Valine, leucine and isoleucine side chains lie among charged and polar groups on the strands and loops of this site. A binder has to cover the greasy patches while offering partners to the polar groups it cuts off from water. The target is a phage head closure protein from Myroides, possibly a single domain of it, and the binder is a nanobody.

Target sequence: MAVRKPYIGQMDRKIKILKVVNSKDRVGQEKSIIEVYSEPWAKLHSDFGSEDIDMAVMSSVSRVYVIRWRSDIERDGFKMLIEDCGVRYNVVSVSQLGRRSHLILKCVNEQ

Starting nanobody: DVQLQASGGGSVQAGGSLRLSCVASQNTLSKYVMGWYRQVPGSQRERVALITNRAAYYAGSVEGRFTISRDNAKNSIYLQMNNLKPEDSAVYYCRATRRELYWGQGTQVTVSS

Structure prediction before any mutation:
């Protein structure tokens, strides 16, 4: 199934969007700090149906989330992480769903 | 903790190629999403490529020119960079991600016109 614009009630899980902040303190070594940037409501979109692209697409992304549109996440979301129920994902794609309506966040973990 | 060591940077002319390598200190590379990032002075690090156990992902500006690969037996990832352009000049870093993030030391890539 293609990703569709969700109704408000379909956005029923709260996720954490995490930003990576590089430490400026050179005490010993440079290290990135992960901070909670935002905790929006999201829809966890099930993968596409069982078409022949499913084998490649399903193996290439772990989760697809839909959130309401925000310019900051559209601009910078691809460098951020998502945490959902204690599991962290790397955002690999941010795209619009509708004009300034919603954002589709495709993400992966180590699997 | 995992320690990462990147190498293979250098100077090349536009249109040239380089191959970066990143070796991990432990034989656990498959537990991480691995990636290459780059940074020019005054900017934040930007993602160039990521690789999981299943697939690779690229920034649009490098797609078709760069290839990330993984060799779990050698505990290494690579970035093959072809058709280099001056705007590819940056310090390149490898990164391992699972719960926390670990960075390698930077390796400088300089592409002259």
């Amino acid at each position: 199934m293609a990703v569709r614009k969700p109704y408000i009630g379909q956005m029923d899980r709260k996720i954490k969007i995490l930003k990576v902040v590089n430490s400026k303190d050179r005490v010993g070594q440079e290290k990135s700090i992960i901070e909670v940037y935002s905790e929006p409501w999201a829809k966890l979109h099930s993968d596409f149906g069982s078409e022949d692209i499913d084998m490649a697409v399903m193996s290439s992304v772990s989760r697809v989330y839909v959130i309401r549109w925000r310019s900051d996440i559209e601009r910078d979301g691809f460098k951020m992480l998502i945490e959902d129920c204690g599991v962290r994902y790397n955002v690999v794609s941010v795209s619009q769903l509708g004009r300034r309506s919603h954002l589709i966040l495709k993400c992966v973990n180590e699997q | 903790d995992v320690q990462l060591q990147a190498s293979g940077g250098g100077s090349v002319q536009a249109g040239g190629s380089l191959r970066l390598s990143c070796v991990a200190s432990q034989n656990t590379l498959s537990k991480y999403v691995m990636g290459w990032y780059r940074q020019v002075p005054g900017s934040q690090r930007e993602r160039v490529a990521l690789i999981t156990n299943r697939a690779a992902y690229y920034a649009g500006s490098v797609e078709g020119r760069f290839t990330i690969s993984r060799d779990n037996a050698k505990n290494s990832i690579y970035l093959q960079m072809n058709n280099l352009k001056p705007e590819d000049s940056a310090v390149y870093y490898c990164r391992a991600t699972r719960r926390e993030l670990y960075w390698g030391q930077g390796t400088q890539v300089t592409v002259s016109s």

Numbering runs sequentially along each chain and follows no antibody scheme. All structures and effects here come from computation, and none from experiment. Each design is made from and compared with the best one so far, called the parent, and edits always refer to nanobody residues.

## Design 1: CDR1 and CDR2

Is the target predicted to be bound less tightly after Y32R/R54K? Yes, less tightly, and the parent stays.

In CDR2, R54 rests against target S59 and Q111, whereas lysine only grazes S59 and S60. In CDR1, position 32 trades a faint contact with target E110 for one with Q111. The nanobody shifts, gaining some framework contacts but losing hydrogen bonds from its R47 and Y57 to the target backbone. Neither edit can be blamed separately.

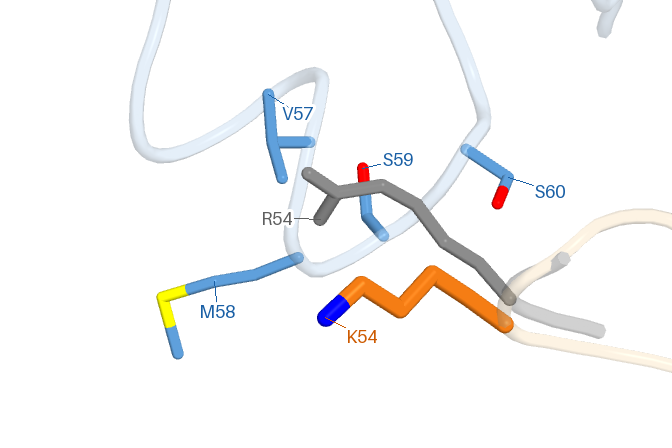
R54K near target V57, M58, S59 and S60, with the old binder laid onto the new pose, the old side chain gray, the new one orange and target residues blue. Here and below, any dashes link polar atoms that lie close in one sampled model; the text goes by what most predictions agree on, which may be fewer bonds.

## Design 2: A hydroxyl in CDR2

True or false: with Y57F, the nanobody is predicted to bind less well than the parent. False; it should bind better, and Y57F is carried forward.

Y57 hydrogen-bonds to the backbone of target S60 and lies against S60, V92 and V108. Phenylalanine gives up the bond, keeps the packing and adds target V61. A plain ring probably suits these valines better than one with a hydroxyl. A new salt bridge from nanobody R70 to target E110 may also help.

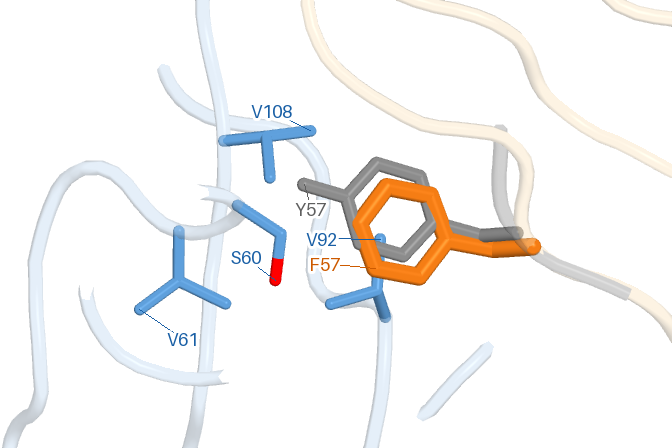
Y57F with target S60, V61, V92 and V108.

## Design 3: Arginine to lysine

What is the expected affinity change for R54K? None to speak of, so the parent stands.

In this parent R54 only brushes target S59, and lysine brushes S59 and Q111, keeping the positive charge. This makes Y32R the likelier culprit in design 1, although that parent was different.

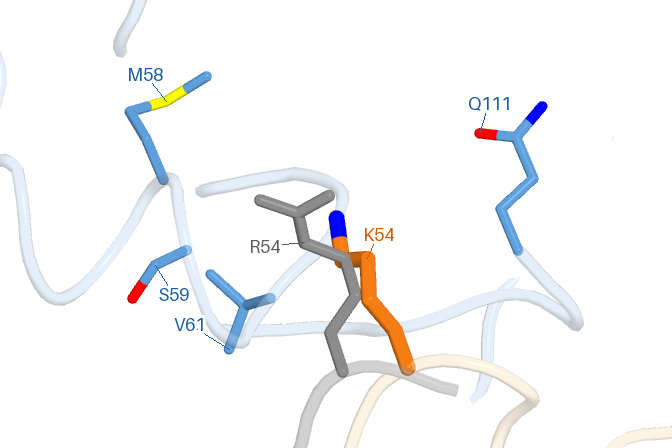
R54K with target M58, S59, V61 and Q111.

## Design 4: Across the loops

What is the predicted binding consequence of K31R/N53A/F57L/T97L? Greatly reduced binding, and the edits are dropped.

Alanine removes the N53 side chain that hydrogen-bonds to target E110, and leucine replaces the ring lying on the target's valines. Nanobody K31 and T97 make only light contacts beforehand. The new complex cannot be modelled reliably, so the damage cannot be traced to one edit.

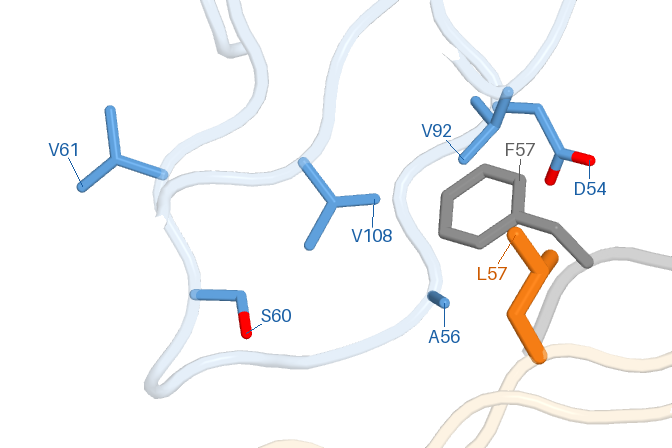
F57L with target D54, A56, S60, V61, V92 and V108.

## Design 5: A threonine in CDR3

Might T97A be expected to bind more poorly? Yes, far more poorly, and the parent stays.

T97 only skims target L81 and N90, yet with alanine no dependable binding position emerges. Such light contacts do not explain the loss. The side chain may help shape CDR3, or a polar group may be useful near target N90.

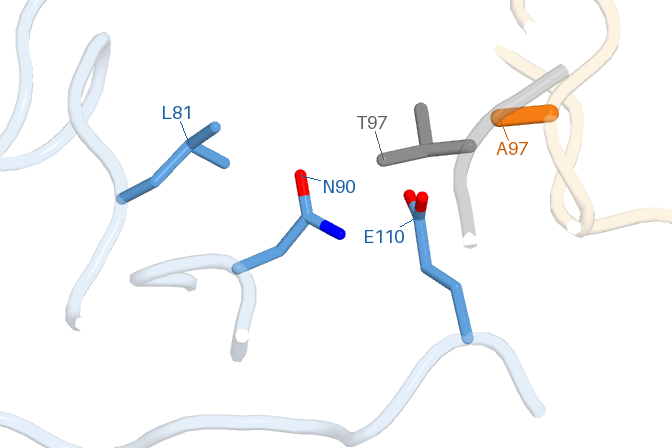
T97A with target L81, N90 and E110.

## Design 6: Rings and charges

Will the modelled complex be looser after K31R/V33F/T97E/L101F? No, tighter, and all four edits pass to the new parent.

In CDR1, V33 touches target V108 and N109, while phenylalanine extends over E110 and Q111 too. In CDR3, E97 forms a salt bridge with target R88 and a hydrogen bond to N90. F101 keeps leucine's contacts with target V20 and I34 and adds S32. Position 31 remains peripheral.

The nanobody shifts, its framework Q44 and R47 gain hydrogen bonds to target K79 and N90, and its N53 lets go of target E110. Broader coverage and paired charges plausibly outweigh that loss, but the credit belongs to the group.

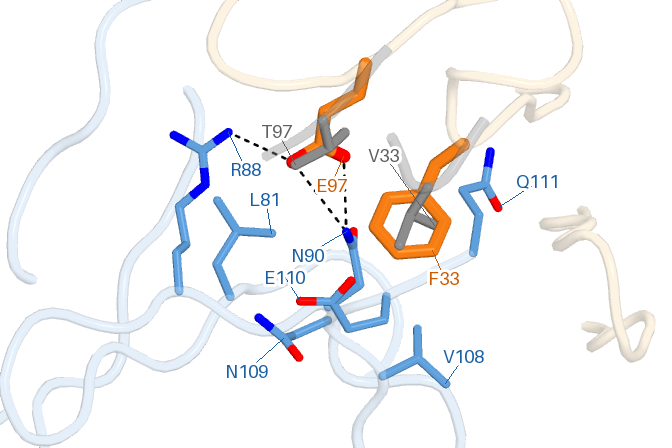
V33F and T97E with target L81, R88, N90, V108, N109, E110 and Q111.

## Design 7: Rearranging CDR3

True or false: R95Y/F101R is expected to bind less well than the parent. True, much less well, and it is set aside.

Nanobody R95 has only glancing contact with target V20 and N90, while F101 covers target V20, S32 and I34. The variant yields no trustworthy complex. A charge on that largely greasy patch is a plausible cause, though R95Y may contribute.

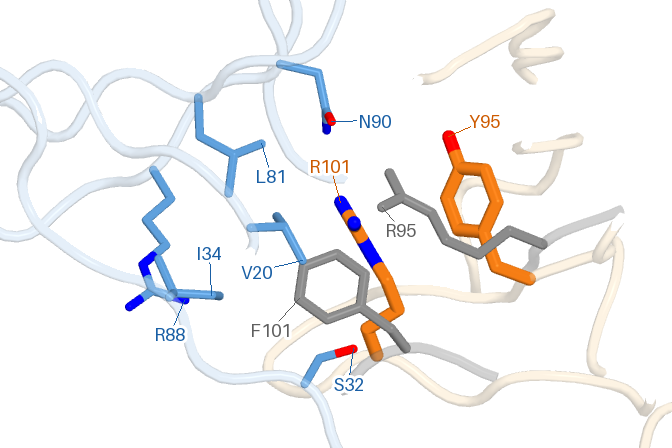
F101R and R95Y with target V20, S32, I34, L81, R88 and N90.

## Design 8: At the margins

How is affinity expected to change with L29I/R95N? It increases, and both edits are carried forward.

Position 29 in CDR1 has no lasting target contact before or after, and N95 gives up arginine's faint contacts. Meanwhile nanobody F101 gains target L81. Removing a long, charged side chain may let the ring settle, but the contacts explain little and the edits are not separated.

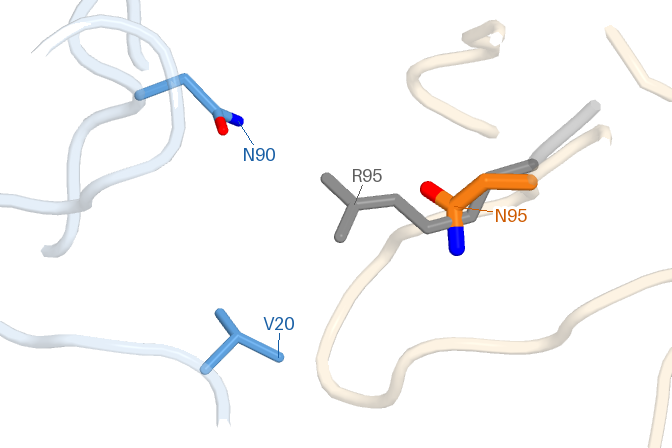
R95N with target V20 and N90.

## Design 9: An amide at 101

What does F101Q mean for predicted binding? A large reduction, so F101 stays.

The ring spans target V20, S32, I34 and L81, whereas glutamine holds only V20. The salt bridge from nanobody E97 to target R88 also disappears, as do the contacts of nanobody Q44 and L50 with target K79 and N90. A polar amide seems a poor cover for this patch, and the ring may steady the wider interface.

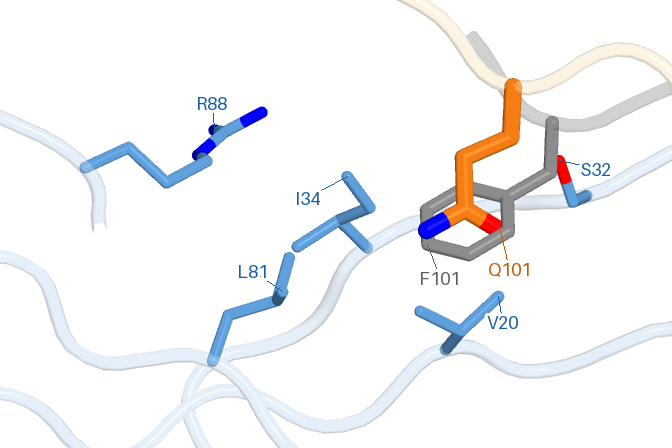
F101Q with target V20, S32, I34, L81 and R88.

## Design 10: Neighbours in CDR2

Might F57W/Y58L be expected to bind more poorly? Yes, much more poorly, and the parent is kept.

By now nanobody F57 sits against target F78, V92 and V108, with Y58 just reaching F78. The variant cannot be placed with confidence. Tryptophan may be too bulky here, but the loss of Y58 could matter too.

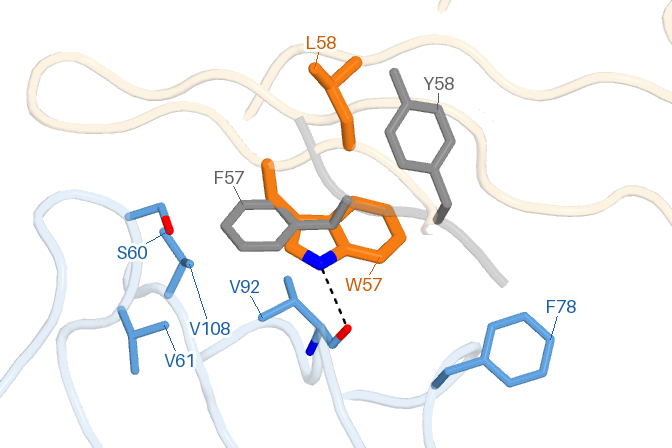
F57W and Y58L with target S60, V61, F78, V92 and V108.

## Design 11: Position 31

Is the target predicted to be held less tightly after R31T? No, about equally tightly, and R31 remains.

Both residues hydrogen-bond to target Q111 through their own backbone. That bond needs no particular side chain, which probably explains the tolerance.

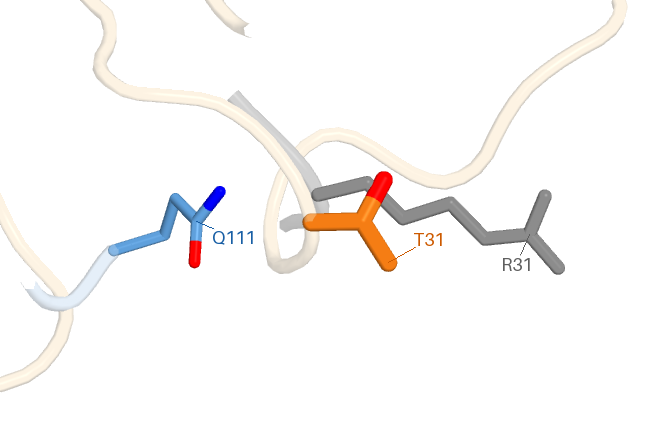
R31T with target Q111.

## Design 12: Aromatics and methionines

True or false: F33Y/N53W/Y58M/R99M should bind less well than the parent. True, the predicted loss is large, and nothing is kept.

Y33 hydrogen-bonds to the backbone of target E110 and touches N90, but leaves V108, N109 and Q111. W53 loses asparagine's bond to the backbone of target Q111. M58 still grazes target F78, and M99 keeps its backbone bond to target R88. The salt bridge from nanobody E97 breaks. Poorer coverage of the target's C-terminus is one possible cause.

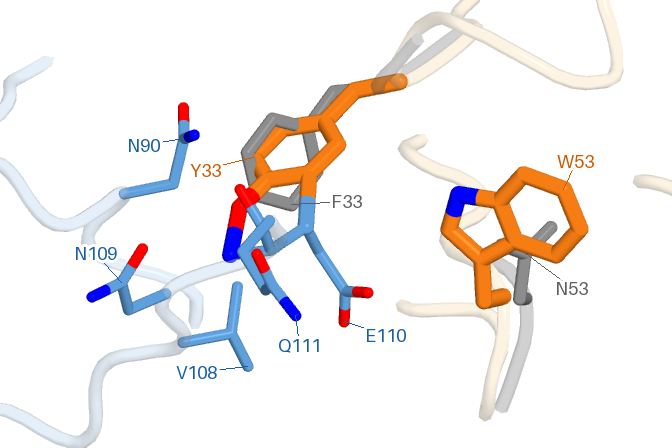
F33Y and N53W with target N90, V108, N109, E110 and Q111.

## Design 13: Size and charge

What affinity change is expected for F33A/R54L/Y58S/E97Q? A steep decrease, and the parent stands.

A33 loses the ring's whole footprint on target V108 to Q111, and L54 loses arginine's bond to the backbone of target S59. S58 still brushes target F78. Q97 keeps the hydrogen bond to target N90 but, being neutral, cannot form the salt bridge with R88. Packing and charge pairing vanish together, so their shares are unknown.

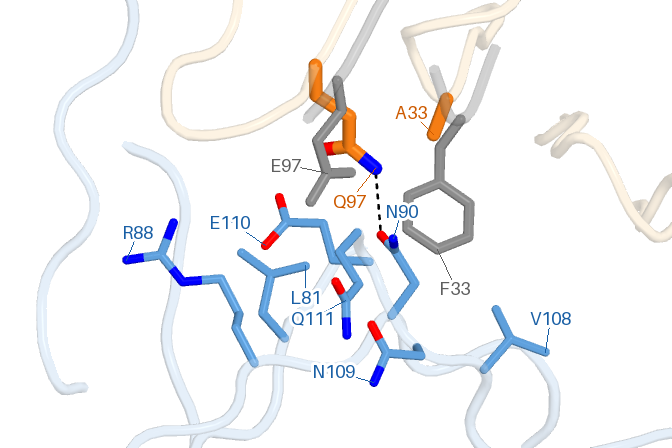
F33A and E97Q with target L81, R88, N90, V108, N109, E110 and Q111.

## Design 14: Positions 33 and 99

How does F33N/R99Y affect modelled binding? It reduces it, and both edits are dropped.

N33 only skims target N90 and E110, while Y99 preserves the backbone bond to target R88. Nanobody N53 and R54 lose contacts with target Q111 and S59, and a new salt bridge from nanobody E100 to target K31 apparently cannot compensate. The missing ring at 33 is the likelier cause, though it is not tested alone.

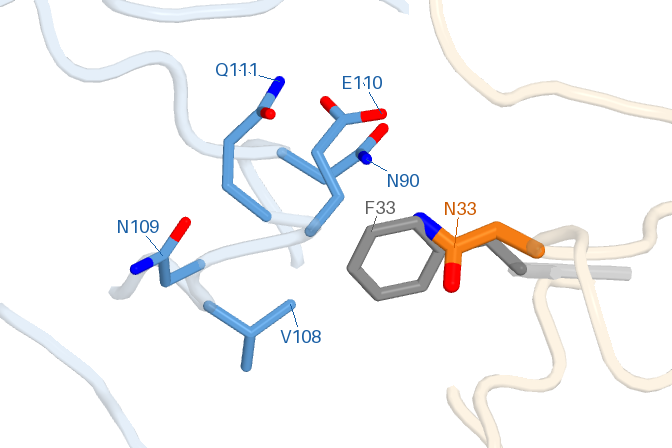
F33N with target N90, V108, N109, E110 and Q111.

## Design 15: A branched side chain

Might F57I be expected to bind more poorly? Yes, far more poorly, so F57 stays.

Isoleucine is also hydrophobic, yet replacing the ring that meets target F78, V92 and V108 leaves no credible model of the complex. Shape evidently matters: a short, branched side chain probably cannot span these residues as a flat ring does.

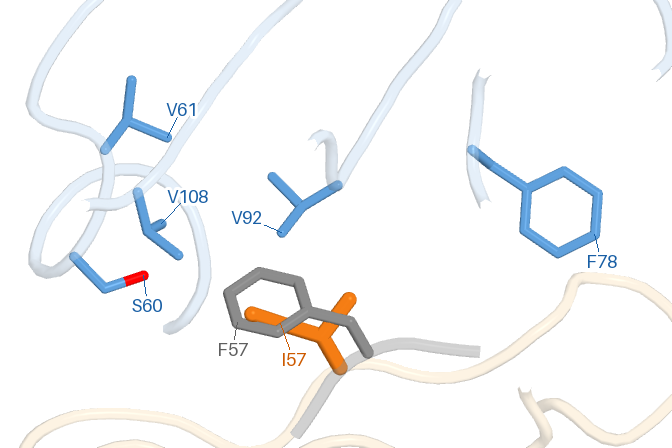
F57I with target S60, V61, F78, V92 and V108.

## Design 16: Three rings and a threonine

Is the target predicted to be bound less tightly after Y32H/T52I/F57W/F101L? Yes, much less tightly, and the parent remains.

Beforehand, nanobody Y32 grazes target Q111 and T52 lies against it, while F57 and F101 cover the two greasy patches. Afterwards the binding position is unresolved. Leucine at 101 gave well-defined complexes in earlier parents, so suspicion falls more on F57W, shared with design 10, without proof.

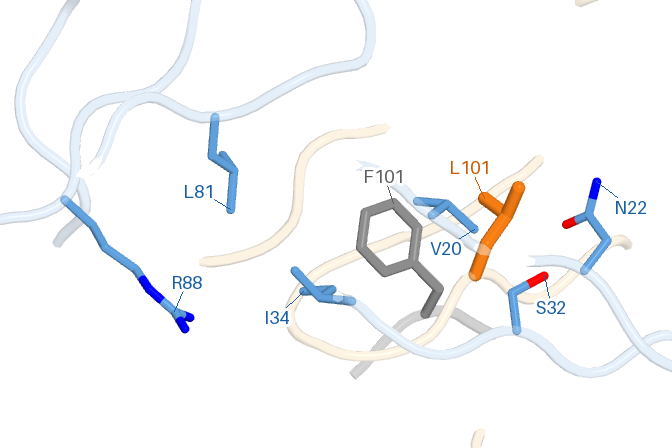
F101L with target V20, N22, S32, I34, L81 and R88.

## Design 17: Lysine in a new setting

True or false: with R54K, the nanobody is expected to bind less well than the current parent. False; it should bind about as well, and R54 is retained.

Arginine here hydrogen-bonds to the backbone of target S59, while lysine leans on S60. As in design 3, either basic residue seems adequate.

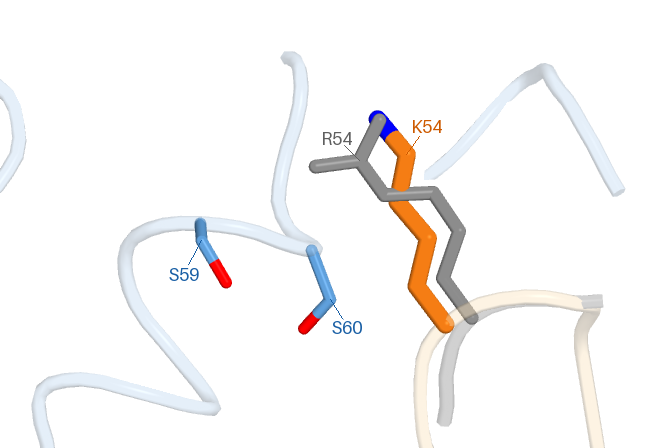
R54K with target S59 and S60.

## Design 18: Moving tyrosines

What is the expected affinity change for Y32N/F33Y/R54Y/R98Y? A large decrease, and the edits are discarded.

N32 loses a faint contact with target Q111. Y33 again bonds to the backbone of target E110 and meets N90, but abandons N109 and Q111. Y54 exchanges the bond to target S59 for packing against S59 and E110, and Y98 keeps its backbone bond to target R88. Nanobody N53 also stops resting on target Q111. A weaker hold on that terminal residue may contribute, as in design 12.

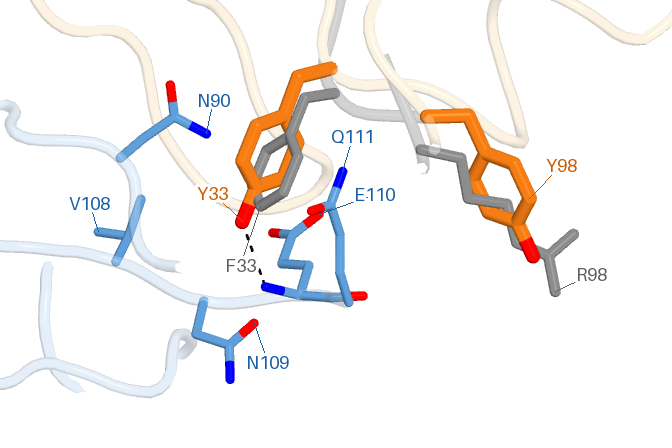
F33Y and R98Y with target N90, V108, N109, E110 and Q111.

## What this target asks of a binder

The best overall is design 8, carrying L29I/K31R/V33F/Y57F/R95N/T97E/L101F. It is predicted to bind far better than the starting nanobody, with a confidently modelled interface.

Its sequence: DVQLQASGGGSVQAGGSLRLSCVASQNTISRYFMGWYRQVPGSQRERVALITNRAAFYAGSVEGRFTISRDNAKNSIYLQMNNLKPEDSAVYYCNAERREFYWGQGTQVTVSS

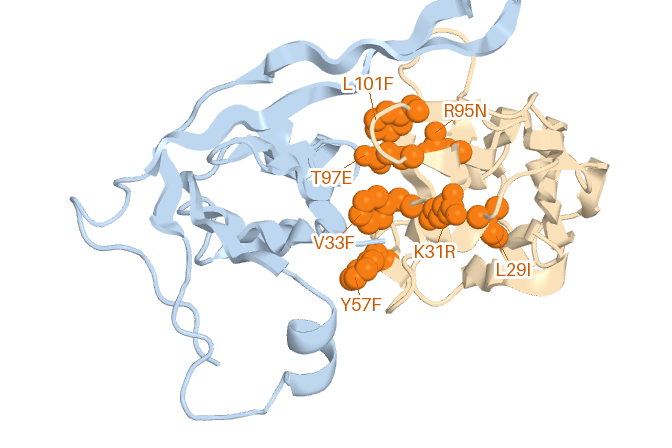
The final complex, with the target pale blue, the binder pale orange and side chains that differ from the start as orange spheres.

The predictions favor phenylalanine at three nanobody positions: 57 against target F78, V92 and V108; 101 over target V20, S32, I34 and L81; and 33 along target V108 to Q111. Single edits support the first two, while the case for 33 rests on combined edits. They also favor glutamate at 97, paired with target R88 and N90, though it too arrives in a group.

Nanobody Q44, R45, R47 and W103 add polar framework contacts, and N53 holds target Q111. Positions 31, 98 and 99 bond through their backbones, and 31 accepts threonine. Position 54 takes arginine or lysine.

The predictions argue against glutamine at 101, isoleucine at 57 and alanine at 97. Less directly, they disfavor arginine at 101, tryptophan at 57, and tyrosine or small residues at 33. Overall they favor well-fitted, nonpolar rings on the target's greasy patches, with charged and polar partners around them.